Target, a DUF4351 domain-containing protein from Streptomyces (possibly a single domain of it): MSALLNFFRSEHAQRAFAEARAEGQAEGQAAKGAKNVLRVLSLRGLEATPETRERIEACKDLDLLDAWLDRAVTASRVEDLFVDG

Starting nanobody (VHH): QVQLQESGGGLVQPGGSLRLSCAASGSTSGILETGWYRQPPGKQREWVATIDKNGYLSYADSVKGRFAISRDNAKNTVYLQMNDLKPEDTAVYYCNAMFRRSASWGQGTQVTVSS

Here is the predicted structure of the unmutated complex.
Amino acid sequence: MSALLNFFRSEHAQRAFAEARAEGQAEGQAAKGAKNVLRVLSLRGLEATPETRERIEACKDLDLLDAWLDRAVTASRVEDLFVDG
Amino acid sequence: QVQLQESGGGLVQPGGSLRLSCAASGSTSGILETGWYRQPPGKQREWVATIDKNGYLSYADSVKGRFAISRDNAKNTVYLQMNDLKPEDTAVYYCNAMFRRSASWGQGTQVTVSS
């Protein structure tokens, strides 16, 4: 019983570390994605409001950030990121 | 192709509550996020709240703490619970479903907050 419990606790610890690393990597990718969206907007002369900047920076969905990045390349207005342009 | 139908709008007193519904029909599998936008009288459309495909919720500053967005996947319906309504919340509320390269809008539902 003790050996099995120690094994499960060690396996739980390893899983917790792996999960924390994966979360940190995903959050880092999302933060970089958000910075890229804002950078493209800035390079195109489209100034995001503080609210819009926060909305983009808070996003954790990499697919959504990729979609916003693609839209930022052709947007005429910042709103075009979020709705049909 | 997705069709969106809003419902639940109406006339309400300040401090009151309403729940808006956005029912989606058709192909919903490509939706990246669904949300609510509003157009106050004589003003441009503004963002209210969104829920992404993973369930992450986001709110405009003007509605935080008063509005709550939620989703029922079995009914393909997104809800906006609006509490502590104020006259400045008066607007036509639109549901939007965003796809990677397109979006779909509902036709809108009127919310009027007046004494």

The site is a mostly helical surface of the target, where acidic residues and the arginines R55 and R71 accompany the nonpolar L64, W68, F82 and V83. The nanobody meets it with all three CDRs and part of its framework. Residues are numbered sequentially along each chain, not by an antibody scheme, and every substitution is in the binder. All structures and binding outcomes here are computed predictions, not measurements. Each mutant is made from, and compared with, the best design so far, called the incumbent.

The first mutant combines F99D and S102G in CDR3, where both original residues hydrogen-bond through their backbones to target R71. It is a far poorer predicted binder than the starting design, and no reliable complex emerges. Backbone bonds need no particular side chain, but trading a ring for a charge while adding a flexible glycine may disturb the loop that presents them.

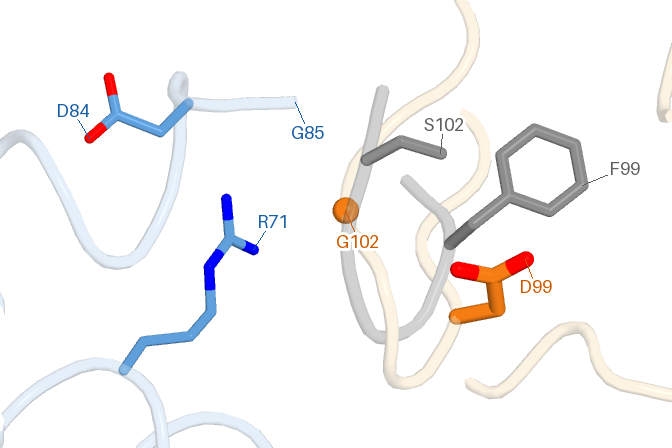
S102G and F99D near target R71, D84 and G85, with old side chains in gray, new ones in orange and target residues in blue. In every panel, a dashed line is a polar contact in that particular model; a bond that most other predictions lack is treated as absent in the text.

L32V shortens a CDR1 leucine that grazes target D63, L64 and A67, and F99G strips the side chain from a residue whose backbone binds target R71. The calculation strongly disfavors the pair and cannot place the binder with confidence. Both substitutions remove nonpolar bulk that might support the loops, though their effects are not separable here.

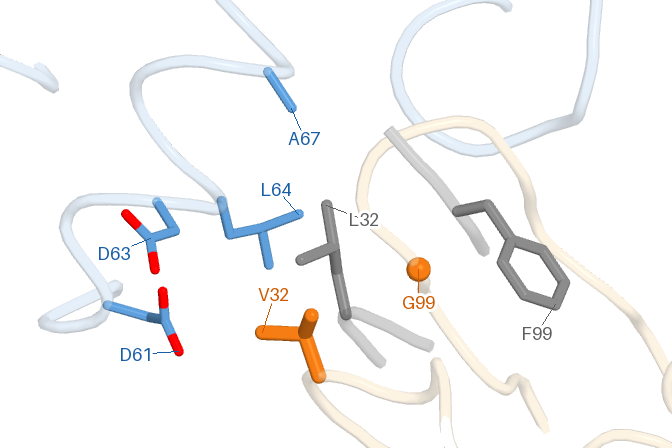
L32V and F99G, with target D61, D63, L64 and A67.

M98H and A103R alter CDR3, where M98 lies against target L64, W68, R71 and F82, while A103 rests on target V83 and makes a backbone hydrogen bond to D84. This mutant comes out far behind in the prediction, without a dependable binding mode. A polar ring and a long, charged side chain may each be awkward on these largely nonpolar surfaces.

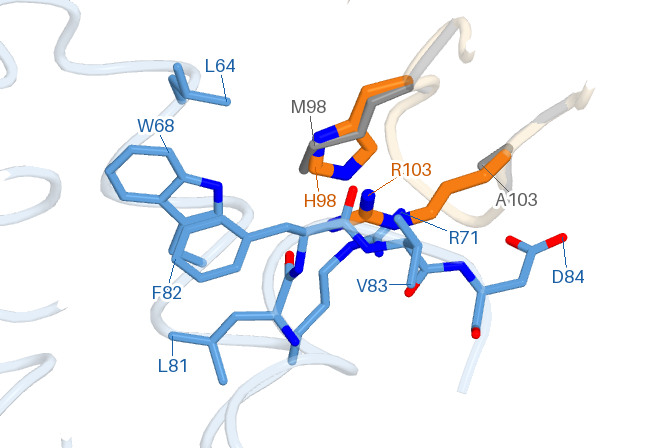
M98H and A103R overlaid on the incumbent's pose, with target L64, W68, R71, F82 and V83.

D52L removes a CDR2 charge that lies near the like-charged target D61. It comes with R100K, at a CDR3 arginine that leans on target D66 and A67, forms a salt bridge with D70 and binds R71 through its backbone. Together they are predicted to weaken binding greatly, leaving the complex poorly defined. Lysine keeps the charge but may not match arginine's reach and hydrogen bonding; alternatively, leucine may not suit the polar surroundings of position 52.

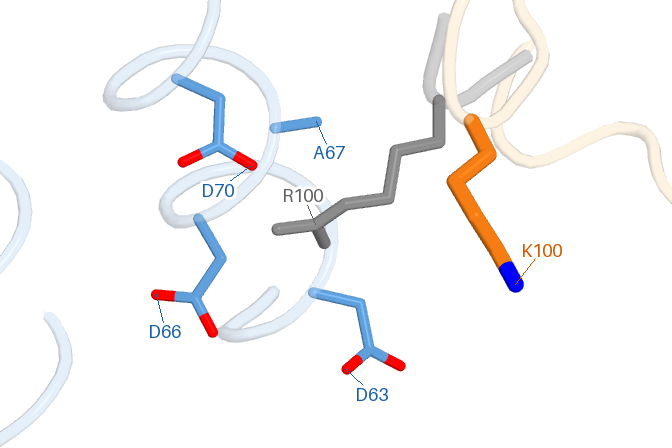
R100K overlaid on the incumbent's pose, with target D63, D66, A67 and D70.

D52W and R100M revisit the aspartate near target D61 and the arginine paired with target D70. The result is again a much poorer predicted binder with no trustworthy placement. Methionine cannot form the salt bridge and tryptophan adds considerable bulk, so either could be responsible.

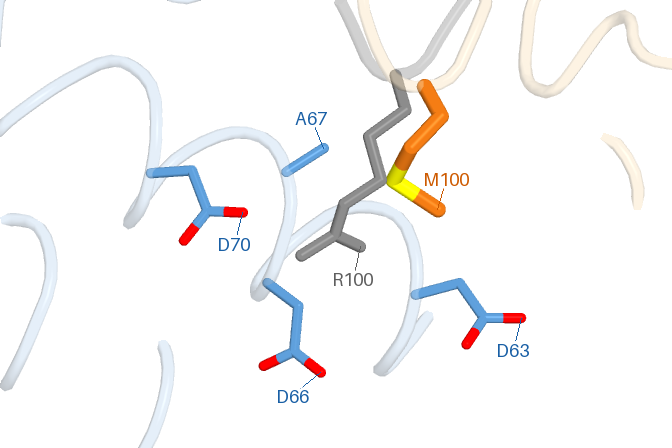
R100M overlaid on the incumbent's pose, with target D63, D66, A67 and D70.

K53S replaces the CDR2 lysine that forms salt bridges with target D61 and D63, and F99Y adds a hydroxyl to the residue whose backbone binds target R71. The combination is predicted to be very harmful, and its docking is uncertain. Loss of the positive charge facing these aspartates is a plausible cause, although the tyrosine may also contribute.

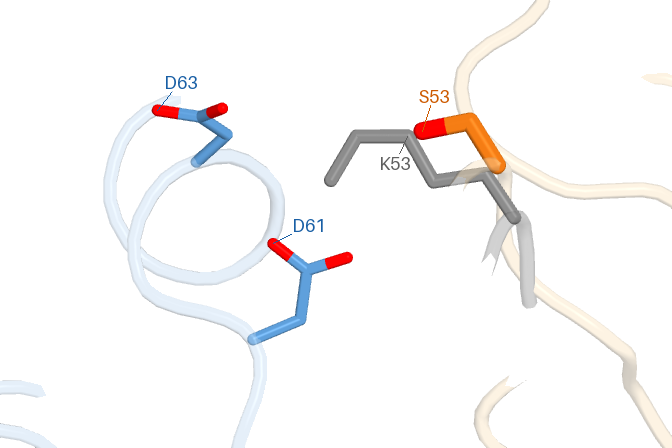
K53S, with target D61 and D63.

S102Y and A103D fall on neighboring CDR3 residues, the serine bonded through its backbone to target R71 and the alanine in contact with target V83 and D84. This mutant is disfavored by the calculation. The binder adopts a different pose, in which Y102 brushes target N36 and D103 forms a salt bridge with target R39. An aspartate may be unwelcome beside target D84 in the original arrangement, and the new salt bridge apparently does not compensate for the move.

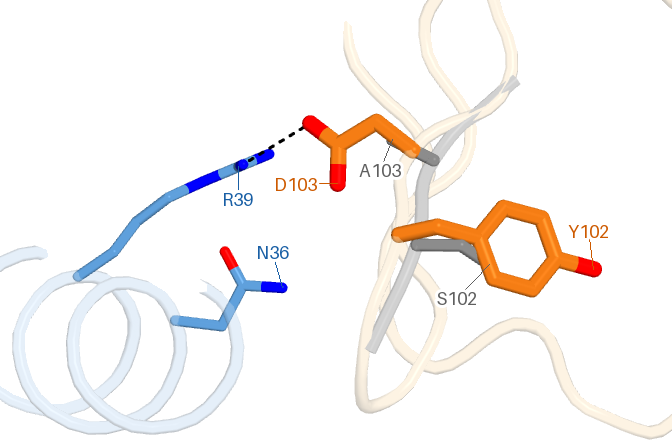
A103D and S102Y, with the old binder overlaid on the new pose, beside target N36 and R39.

Y56W enlarges a CDR2 residue that only skims target A58, while M98V shortens the side chain lying against target L64, W68, R71 and F82. The pair falls far behind in the prediction and yields no convincing complex. A short, branched valine may fail to span the patch that methionine covers, but the tryptophan cannot be excluded as a cause.

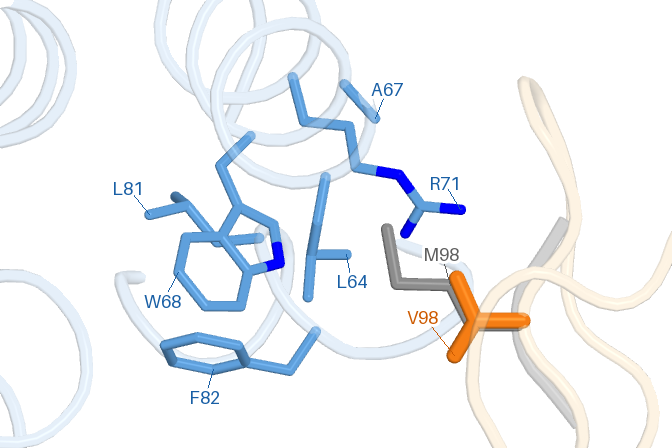
M98V overlaid on the incumbent's pose, with target L64, W68, R71 and F82.

S102N alone changes the CDR3 serine whose backbone binds target R71. It gives a better predicted binder and becomes the incumbent. N102 makes the same backbone hydrogen bond, so the contacts do not explain the gain; an effect on the loop's preferred shape is one possibility.

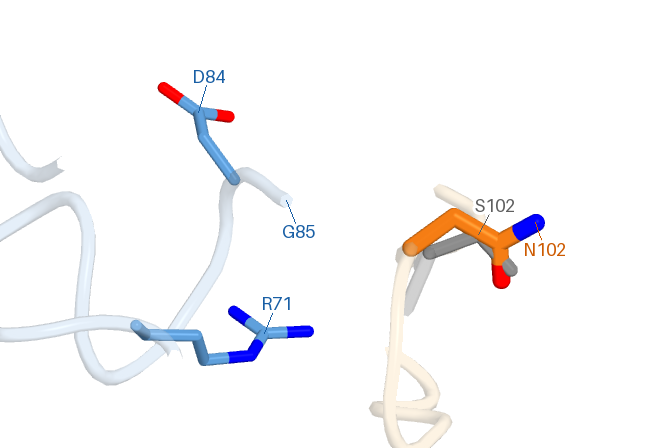
S102N, with target R71, D84 and G85.

Y56K replaces the tyrosine in marginal contact with target A58, and A103S adds a hydroxyl to the alanine resting on target V83. The calculation favors this mutant, and both substitutions join N102 in the incumbent. K56 now lies against A58, while S103 keeps the V83 contact and also hydrogen-bonds to that residue's backbone. A small hydrogen-bond donor seems to suit the exposed target backbone, and lysine may complement the acidic surface, but the credit cannot be divided.

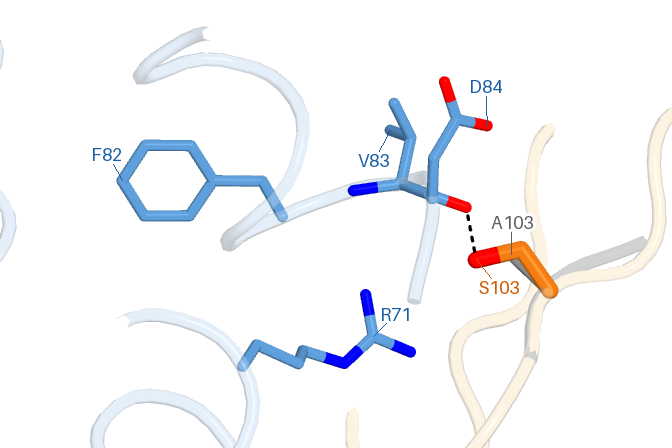
A103S, with target R71, F82, V83 and D84.

M98L exchanges the methionine that contacts target L64, W68 and R71 in this incumbent for another nonpolar residue of similar size. It is predicted to weaken binding greatly, and no credible pose is found. Nonpolar character alone is evidently insufficient; in this background, branched leucine may not fit where flexible methionine does.

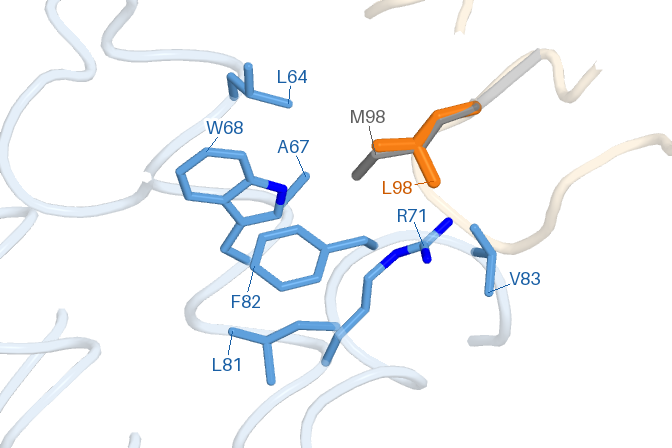
M98L overlaid on the incumbent's pose, with target L64, W68, R71 and F82.

D52N neutralizes the aspartate near target D61 with little change of shape. It is predicted to be harmless but no more helpful than aspartate, so the incumbent stands. N52 makes only light contact with target D61 and L64. Relieving the like-charge pairing appears to offer little by itself.

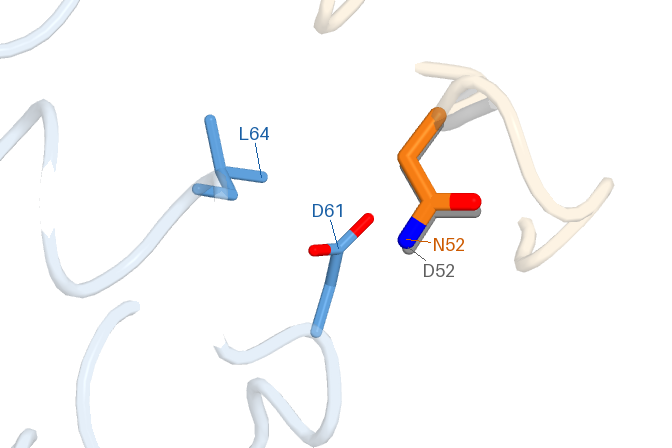
D52N, with target D61 and L64.

R100I and S103V place branched, nonpolar residues in CDR3. R100 contacts target A67, pairs with D70 and binds R71 through its backbone, while S103 touches target V83 and hydrogen-bonds to its backbone. The mutant is strongly disfavored by the calculation, with no settled binding mode. The new side chains can supply neither the salt bridge nor the hydroxyl's hydrogen bond, and either loss might matter.

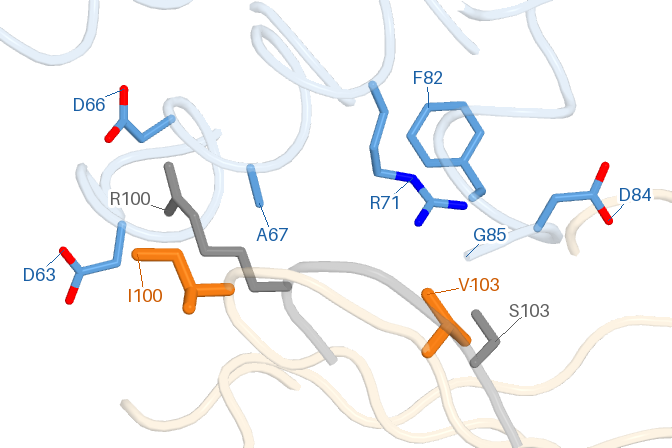
R100I and S103V, with target D66, A67, R71, F82 and D84.

K56Y restores the original tyrosine in place of the lysine against target A58, and S58T changes a CDR2 serine with no consistent target contact. This mutant comes out behind in the prediction. Y56 also lies against A58 and T58 makes no lasting contact, so the contacts offer no explanation. The result is consistent with a benefit from lysine's charge, but the threonine prevents a firm conclusion.

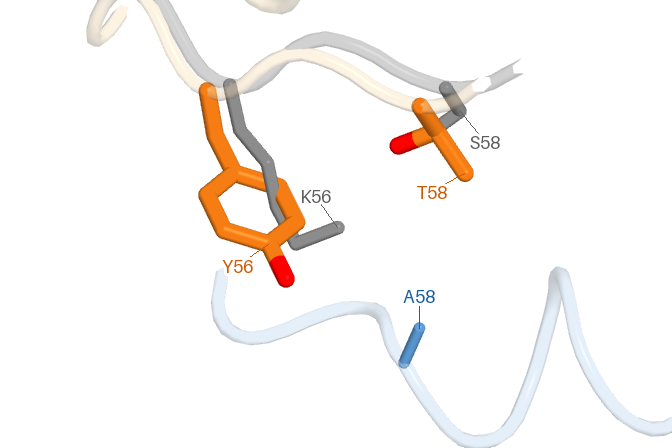
K56Y and S58T, with target A58.

D52N and M98L are next applied together, replacing the aspartate near target D61 and the methionine against target L64, W68 and R71. The combination is predicted to strengthen binding, and both substitutions enter the incumbent. N52 lightly touches target D61 and L64, and L98 makes only glancing contacts with target L64, W68, R71, L81 and F82. Binder F99, R100 and N102 lose their backbone hydrogen bonds to target R71, while framework R45 and W105 gain hydrogen bonds to the backbone of target G85 and D84, respectively.

On the same background, D52N alone is neutral in the prediction and M98L alone very harmful, so the gain depends on the pair. Removing the repulsion at position 52 may let the interface settle into an arrangement that accommodates leucine and engages the target's C-terminal loop more closely.

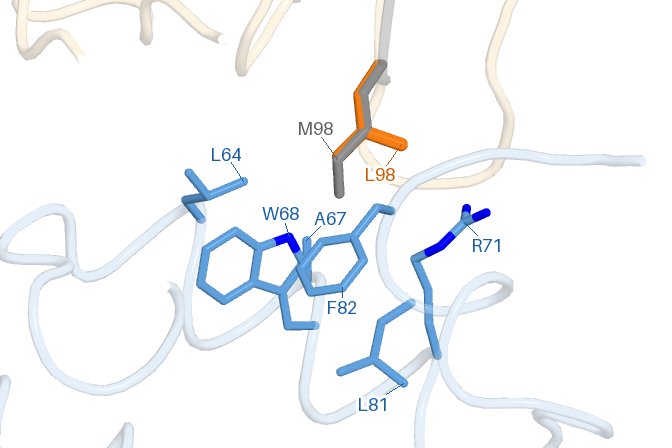
M98L, with target L64, A67, W68, R71, L81 and F82.

L32V is now made alone, shortening the CDR1 leucine that rests against target L64. It produces a far poorer predicted binder. V32 still contacts L64, and binder L98 gains a firmer contact with target R71, so no lost contact accounts for the decline. Leucine's extra length may matter for the fit or for supporting the neighboring loops.

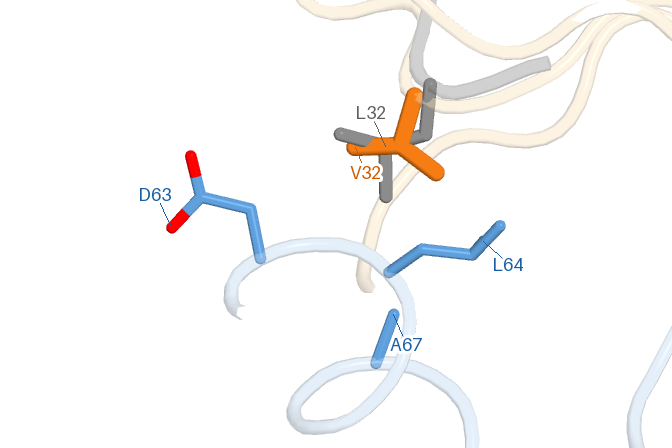
L32V, with target D63, L64 and A67.

E33Y replaces the CDR1 glutamate that forms a salt bridge with target R55 and lies against L64. The substitution is predicted to be very harmful, and the binder has no well-supported position. Tyrosine cannot balance the arginine's charge, and its ring may crowd the site.

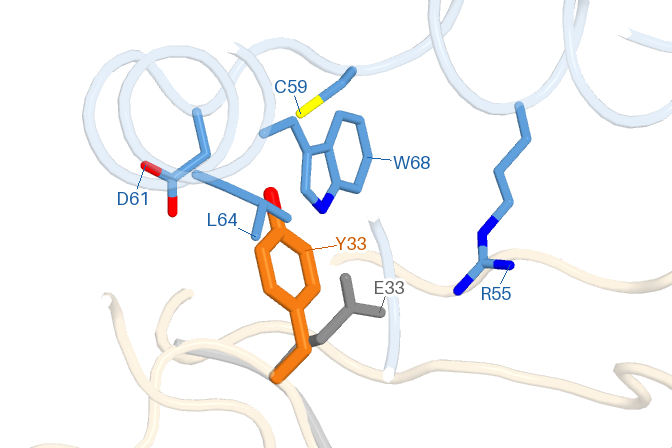
E33Y overlaid on the incumbent's pose, with target R55, D61, L64 and W68.

L32Y enlarges the leucine against target L64, and N52L makes a nonpolar residue of the asparagine that skims target D61 and L64. The calculation strongly disfavors this mutant and leaves its pose unresolved. Tyrosine may be too large for position 32, or position 52 may need a small polar residue. Every mutant with a large nonpolar residue at 52 fares badly, although each also carries another substitution.

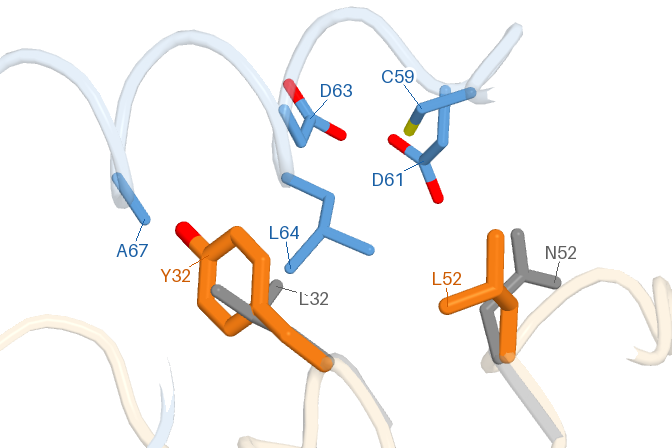
L32Y and N52L overlaid on the incumbent's pose, with target D61, D63, L64 and A67.

T50E adds a negative charge at a CDR2 threonine in slight contact with target R55. S103M replaces a serine that, in this incumbent, hydrogen-bonds with target D84, including its backbone. The pair comes out far behind in the prediction, with no reliable complex. Glutamate might crowd binder E33, which already pairs with R55, while methionine removes the hydroxyl and adds bulk beside the target's C-terminal loop.

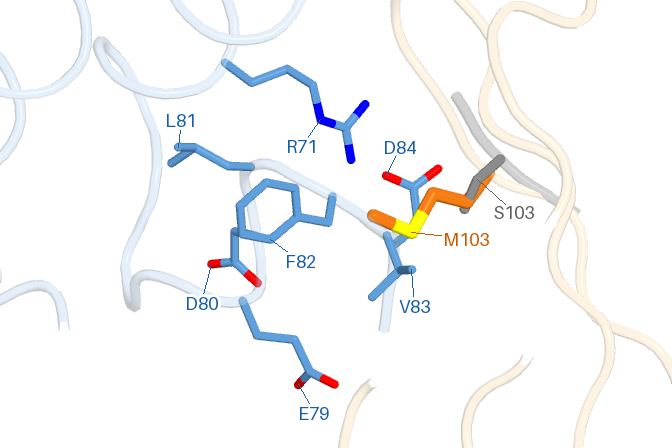
S103M overlaid on the incumbent's pose, with target R71, F82, V83 and D84.

The best design overall carries D52N, Y56K, M98L, S102N and A103S. It is a far better predicted binder than the starting nanobody, and its interface is modelled with confidence.

Final sequence: QVQLQESGGGLVQPGGSLRLSCAASGSTSGILETGWYRQPPGKQREWVATINKNGKLSYADSVKGRFAISRDNAKNTVYLQMNDLKPEDTAVYYCNALFRRNSSWGQGTQVTVSS

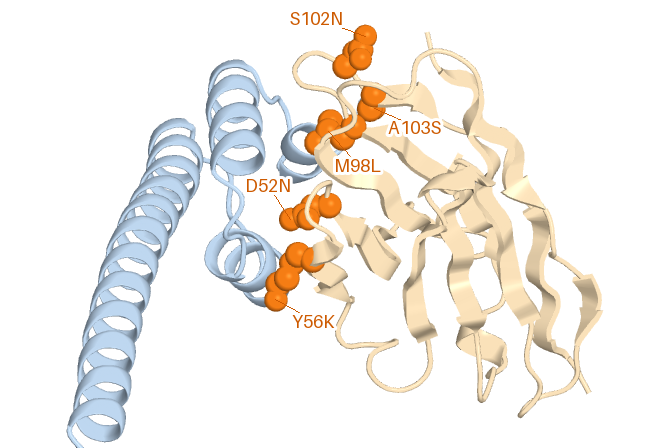
The whole final complex, with the target in pale blue, the binder in pale orange and side chains that differ from the start as orange spheres.

The predictions favor a binder that complements this target's charges. An acidic residue at binder position 33 pairs with target R55, while K53 meets target D61 and D63 and R100 meets target D70. Of these, only E33 is tested in isolation. Binder N54 adds a hydrogen bond to target D61. The framework also carries much of the modelled interface, although it is never varied: Y37 and W47 engage target R55, R45 pairs with target E79, and Y37 and W105 join CDR3 residue N96 around target V83.

Elsewhere, the calculations favor leucine at binder position 32 against target L64, a small polar residue at 52, and asparagine at 102. A serine at 103, able to hydrogen-bond with the target's C-terminal loop, and a lysine at 56 are favored as a pair. Position 98 accepts methionine, or leucine when accompanied by N52, so those positions are best chosen together. The predictions argue against shortening L32 or putting tyrosine in place of E33. Less certainly, because the evidence comes from combined substitutions, they also argue against replacing K53, F99 or R100, placing large nonpolar residues at 52, or putting bulky, branched or charged side chains at 103.